# Nanobody design review: the DUF2922 domain-containing protein from Tissierellia

Target sequence: MKKTLSMTLILEDGKNMAFTISNIKNMSADEAADIIKTFDYKSVLAKDNLKVTGIKKADIISTSYEEITVI

Starting nanobody (VHH): QVQLVETGGGLVQPGGSLRLSCTASGFTVRDYLMNWVRQAPGKGLEWLSGISAGDGATYYADSVKGRFTISRDNAKNTLYLQMNSLQPDDTAVYFCAKASTYDEDDSWYFMIDIWGQGTQVTVSS

A model of the two together, with the target as the first chain:
Amino acid sequence: MKKTLSMTLILEDGKNMAFTISNIKNMSADEAADIIKTFDYKSVLAKDNLKVTGIKKADIISTSYEEITVI
Amino acid sequence: QVQLVETGGGLVQPGGSLRLSCTASGFTVRDYLMNWVRQAPGKGLEWLSGISAGDGATYYADSVKGRFTISRDNAKNTLYLQMNSLQPDDTAVYFCAKASTYDEDDSWYFMIDIWGQGTQVTVSS
Repeated sequence: MKKTLSMTLILEDGKNMAFTISNIKNMSADEAADIIKTFDYKSVLAKDNLKVTGIKKADIISTSYEEITVI
Repeated sequence: QVQLVETGGGLVQPGGSLRLSCTASGFTVRDYLMNWVRQAPGKGLEWLSGISAGDGATYYADSVKGRFTISRDNAKNTLYLQMNSLQPDDTAVYFCAKASTYDEDDSWYFMIDIWGQGTQVTVSS
């Protein structure tokens, strides 16, 4: 089963920024979301000087496959 | 065939140093934002450092600024984290991570899509 943390962040100007972490293994969504606390998105993204003011949504997306036999 | 492999973890005494390595296969590290992230026991993920695609500008979390140094060797397709002045609170599994970015309409998208398996660092007397 493949898990992805998907977050929509709200910036100071009211616009959204998507932040995702793919292939989460043995950690909870809350544990994965904590990376936001230390992520220097202002410097690393280089595009804006806007601070994150909130999280609009955060989800764990789980994808699983079940093979069926077709005769 | 895309993977990251971390090495160099181990047991070290407080005040000690370690250098972590992360070798990439299936992509060129210079073309992506590369990051170091850690997870201490019972804690969430902590972003530590990043190095930009192309020009190689470096970034650090406040908790490691001045003690840790990120670098890369493009000829070896390898990312490094030099860790100095290690303390017990630095005990964690350390991961390297590839980030991809793209711009669509009015939104910026950041995705950490590839992780290494992690390497354990234990700082204990």

The site on this DUF2922 protein had two parts. A target strand running from Lys15 to Ser22 paired with the binder's CDR3 through backbone hydrogen bonds. Beside it, a largely helical face carrying target Ile35, Thr38, Phe39 and Val44 met the binder's framework, notably Trp47. Residues are numbered sequentially along each chain, without an antibody scheme. All structures and binding effects here were computed, and none was measured.

## The strand pairing and its neighbours

The first mutant combined W108L and I112H in CDR3. Binder Trp108 lay against target Met17 and Lys47, binder Ile112 rested on target Ile21, and both made backbone bonds to the strand. Predicted affinity fell relative to the start. No reliable pose emerged, so lost hydrophobic packing was only a possible cause, and neither mutation could be singled out.

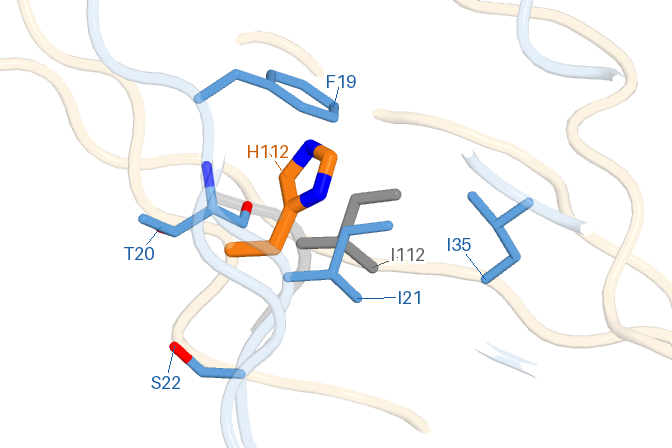
I112H beside target Phe19, Thr20, Ile21 and Ile35, with the old side chain gray, the new one orange and target residues blue. Each close-up shows one of several predicted models, with close polar atoms joined by dashes; a bond that most other predictions lack is treated as absent in the text.

Y59Q came with I112V, changing the same partner of target Ile21 along with CDR2's Tyr59, which touched target Ser43 and Val44 and hydrogen-bonded to the Ser43 backbone. The pair ranked worse than the start. The binder could not be placed with confidence, though both smaller side chains may have covered less surface.

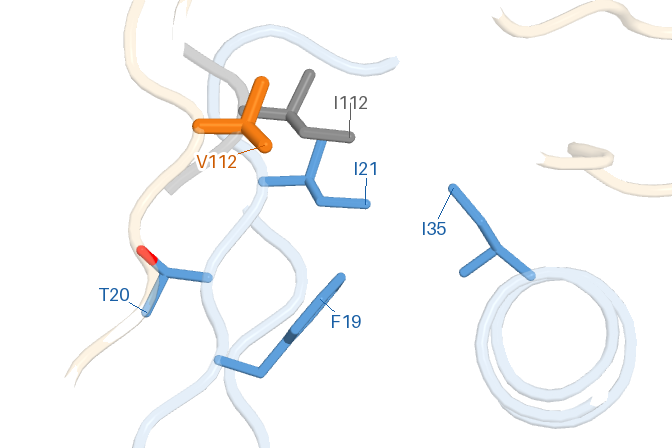
I112V near target Phe19, Thr20, Ile21 and Ile35.

F110N removed a CDR3 ring that sat among target Phe19, Phe39 and Leu45. It was predicted to be tolerated, and the start remained the current lead. Binder Asn110 lost target Phe39 but kept the other two contacts and the backbone bonds to target Ala18 and Thr20, suggesting that pairing mattered more here than the ring.

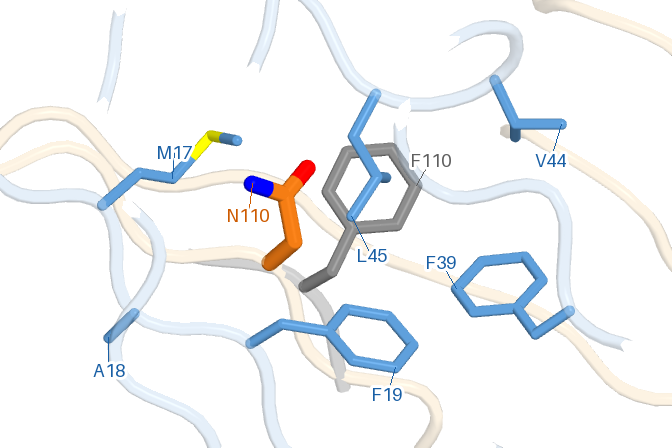
F110N among target Phe19, Phe39, Val44 and Leu45.

S107M and M111L altered CDR3 residues that only grazed the target, Ser107 at target Asn16 and Met111 at target Thr20 and Ser22. Predicted affinity rose sharply, and this mutant became the current lead. Binder Met107 now lay across target Asn16 and Ala18, while binder Leu111 met target Thr20. Better coverage of the strand was a plausible reason, although contacts also shifted on the helical face.

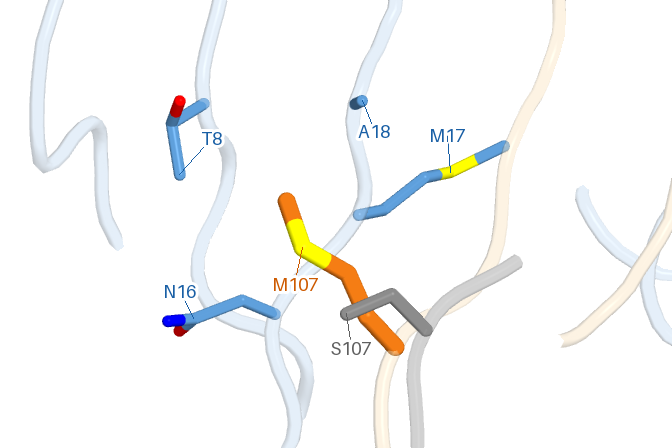
S107M beside target Thr8, Asn16, Met17 and Ala18.

L111M put methionine back in place of the leucine touching target Thr20. It ranked better and was carried forward. Methionine touched the same residue, so the contacts did not explain the gain. The current lead now differed from the start only by S107M, which tied the earlier improvement to that mutation.

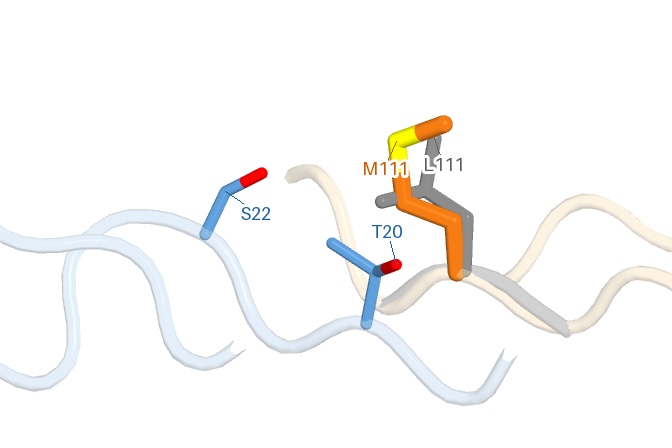
L111M next to target Thr20 and Ser22.

D106T was paired with F110Y. Binder Asp106 brushed target Lys15 and Asn16, while binder Phe110 now nestled among target Met17, Phe19, Phe39 and Val44. The combination was predicted to be damaging. Tyrosine kept the ring's contacts and threonine added a backbone bond to target Asn16, but binder Met111 lost target Thr20. A hydroxyl in nonpolar surroundings may have been costly, though neither mutation was tested alone.

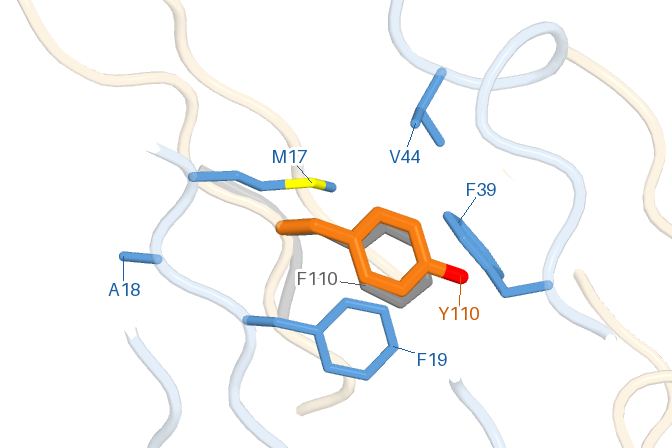
F110Y among target Met17, Phe19, Phe39 and Val44.

F110P replaced the same phenylalanine, whose backbone bonded to target Ala18 and Thr20. Predicted affinity fell steeply. There was no dependable pose, but proline lacks an amide hydrogen and restricts the backbone, so it probably disrupted the pairing that asparagine had preserved.

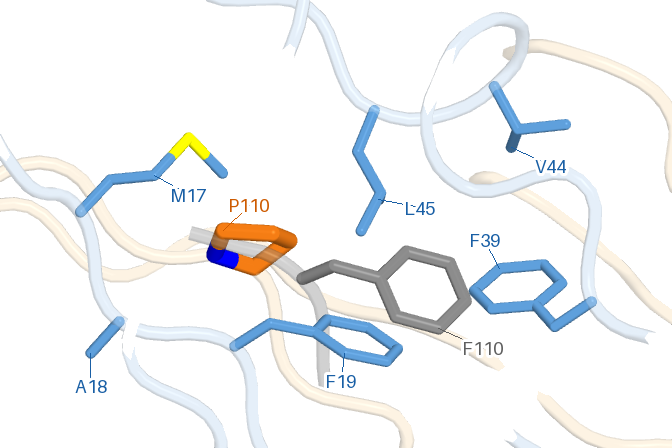
F110P with target Met17, Ala18, Phe19 and Phe39.

## The helical rim and the flanks of CDR3

L33E and M111D changed CDR1's Leu33, at the fringe of target Ser43 and Val44, and the methionine resting on target Thr20. This mutant ranked far worse than the current lead. Binder Glu33 found no stable partner, while binder Asp111 still touched Thr20. Taking water from either carboxylate without a compensating charge could have carried a penalty.

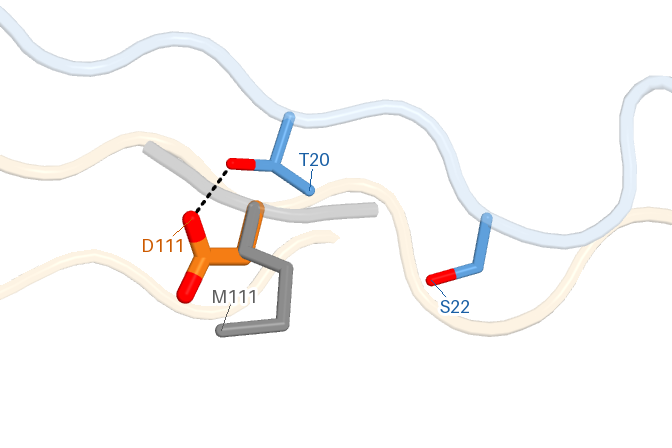
M111D next to target Thr20 and Ser22.

D106W exchanged the CDR3 aspartate skimming target Lys15 and Asn16 for a large aromatic residue. Predicted affinity fell. Tryptophan made no closer contact, and binder Met111 again lost target Thr20. Removing a negative charge near the lysine may have contributed, here and in the mutant containing D106T.

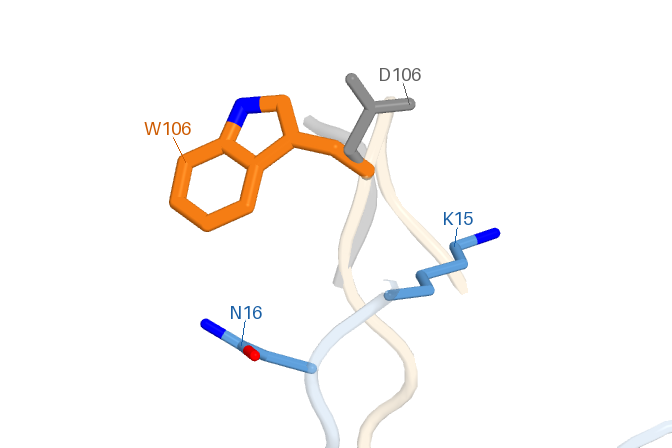
D106W near target Lys15 and Asn16.

In CDR2, Y59N shortened a side chain that leaned on target Lys42 and Ser43. It ranked worse. Asparagine kept Ser43 and hydrogen-bonded to target Asp40, but lost Lys42. The new polar bond apparently did not make up for the ring's packing.

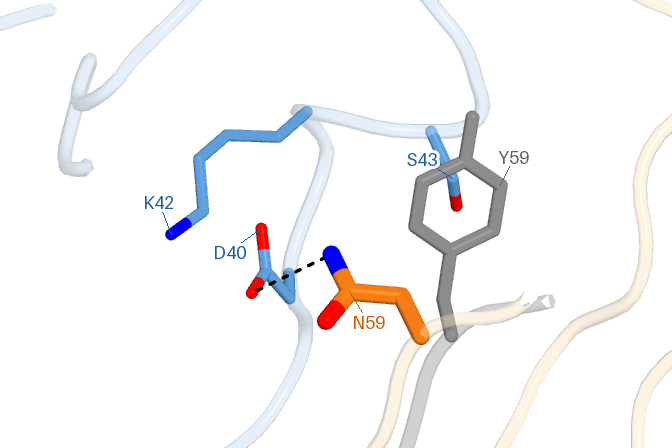
Y59N beside target Asp40, Lys42 and Ser43.

L33S trimmed the CDR1 leucine at the edge of target Ser43 and Val44. Predicted affinity was essentially unchanged, and the current lead was kept. Serine made no lasting contact, which suggested that the leucine had contributed little.

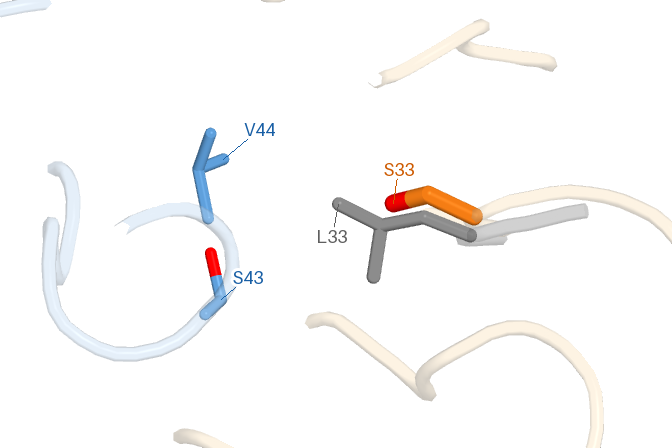
L33S near target Ser43 and Val44.

I112L moved the branch point of the CDR3 side chain lying on target Ile21. The mutation was predicted to be tolerated but was not adopted. Leucine lost that packing while retaining backbone bonds to target Thr20 and Ser22, again hinting that the main chain did much of the work.

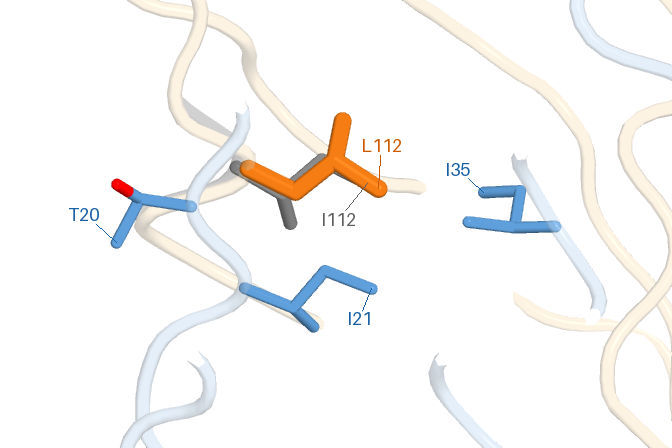
I112L beside target Thr20, Ile21 and Ile35.

Y109R and D113P replaced a CDR3 tyrosine covering target Ala18 and an aspartate in slight contact with target Ser22. Together they were predicted to be severely damaging. No trustworthy pose was obtained. Proline may have distorted the end of the paired segment, or arginine may have been a poor cover for alanine.

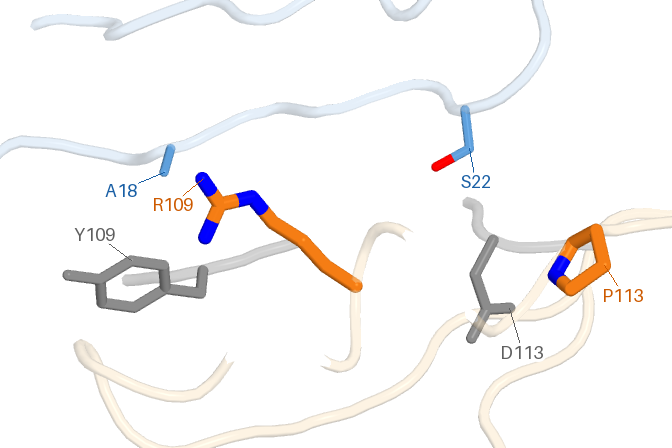
Y109R and D113P laid onto the earlier design's pose, with target Ala18 and Ser22.

L33Q and D103Y changed two peripheral binder residues, Leu33 near target Ser43 and Val44 and CDR3's Asp103 near target Lys15. The mutant ranked worse. Glutamine hydrogen-bonded to target Lys47 and tyrosine stayed marginal, but the pose shifted. Framework Leu45 lost its backbone bonds to target Glu31 and Ile35, which may have outweighed the new contacts.

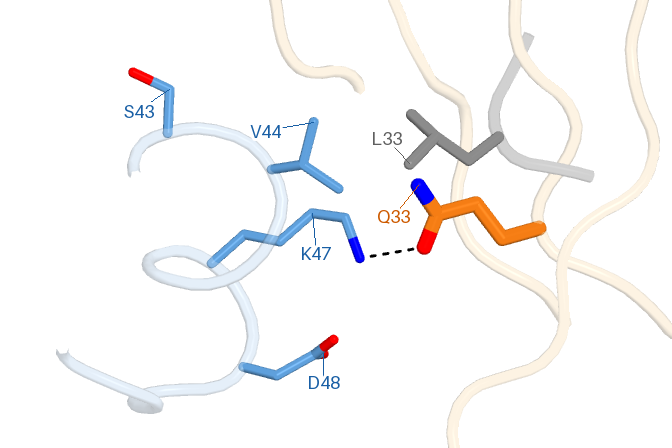
L33Q with target Ser43, Val44, Lys47 and Asp48.

Y59W and F110W enlarged two binder rings, the first lying on target Lys42 and Ser43 and the second among target Met17, Phe19, Phe39 and Val44. A large fall in predicted affinity followed. Binder Trp59 lost Lys42, and binder Trp110 lost Met17 while keeping its backbone bonds. The extra bulk perhaps fitted poorly at one or both sites.

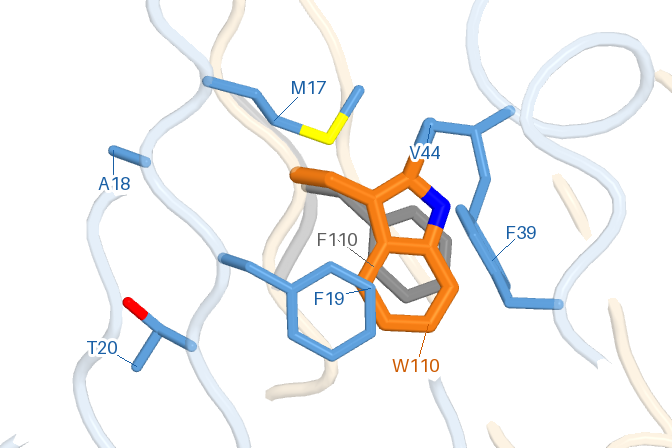
F110W among target Met17, Phe19, Phe39 and Val44.

## Around target Asn16, Ala18 and Leu45

M107W placed an indole where CDR3's methionine spanned target Asn16 and Ala18. It ranked worse than the current lead. Tryptophan additionally reached target Thr8 and Met17, but binder Thr101 and Phe110 both lost target Val44. Accommodating the ring may have loosened packing elsewhere.

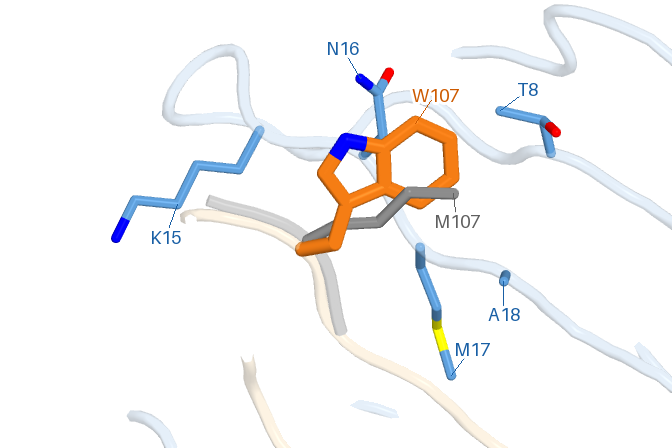
M107W beside target Thr8, Asn16, Met17 and Ala18.

M107Q swapped that same methionine on target Asn16 and Ala18 for a polar residue of similar length. Predicted affinity fell. Glutamine held only Asn16, so the loss of nonpolar contact with Ala18 was a likely cause.

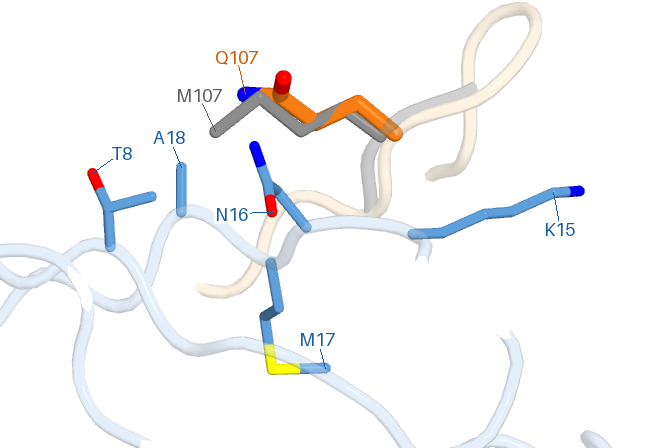
M107Q near target Lys15, Asn16 and Ala18.

T101L and M107E changed CDR3's Thr101, which touched target Val44, and once more the methionine over target Asn16 and Ala18. The pair was predicted to be advantageous and became the current lead. Binder Leu101 reached target Leu45, while binder Glu107, like glutamine, touched only Asn16. Leucine's hydrophobic contact may have helped, as may added negative charge near target Lys15, although Glu107 formed no salt bridge. Neither mutation was isolated.

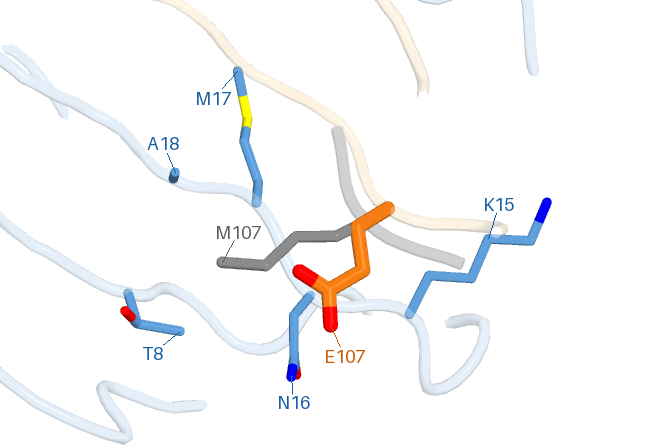
M107E near target Lys15, Asn16 and Ala18.

## The interface as a whole

That mutant was the best overall. It differed from the start by T101L and S107E, and its predicted affinity was far higher, with a confidently modelled interface.

Final nanobody: QVQLVETGGGLVQPGGSLRLSCTASGFTVRDYLMNWVRQAPGKGLEWLSGISAGDGATYYADSVKGRFTISRDNAKNTLYLQMNSLQPDDTAVYFCAKASLYDEDDEWYFMIDIWGQGTQVTVSS

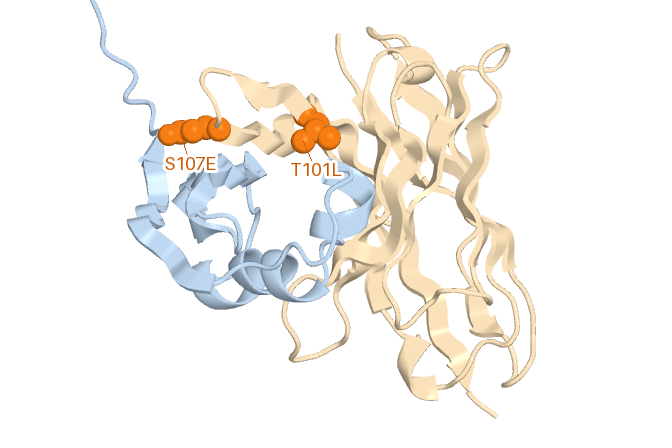
The final complex, with the target pale blue, the binder pale orange and the side chains that differ from the start as orange spheres.

The predictions favored a CDR3 whose backbone at positions 108, 110 and 112 paired with the target strand from Asn16 to Ser22. Binder Trp108, Tyr109, Phe110 and Ile112 supplied hydrophobic cover, although asparagine at 110 and leucine at 112 were tolerated. Methionine was preferred to leucine at 111, and Asp106 ended in a salt bridge with target Lys15. At binder position 107, methionine outranked serine, glutamine and tryptophan, while glutamate combined with Leu101 ranked best.

On the helical face, the models favored keeping binder Tyr59, while position 33 could shrink to serine. Framework Leu45, Glu46 and Trp47 covered this face and binder Trp115 lay along target Ile21 to Met27, but these were never varied. The clearest thing to avoid was proline at binder position 110. Combinations that enlarged both 59 and 110 to tryptophan, put acids at 33 and 111, or joined Arg109 with Pro113 were also strongly disfavored in the predictions.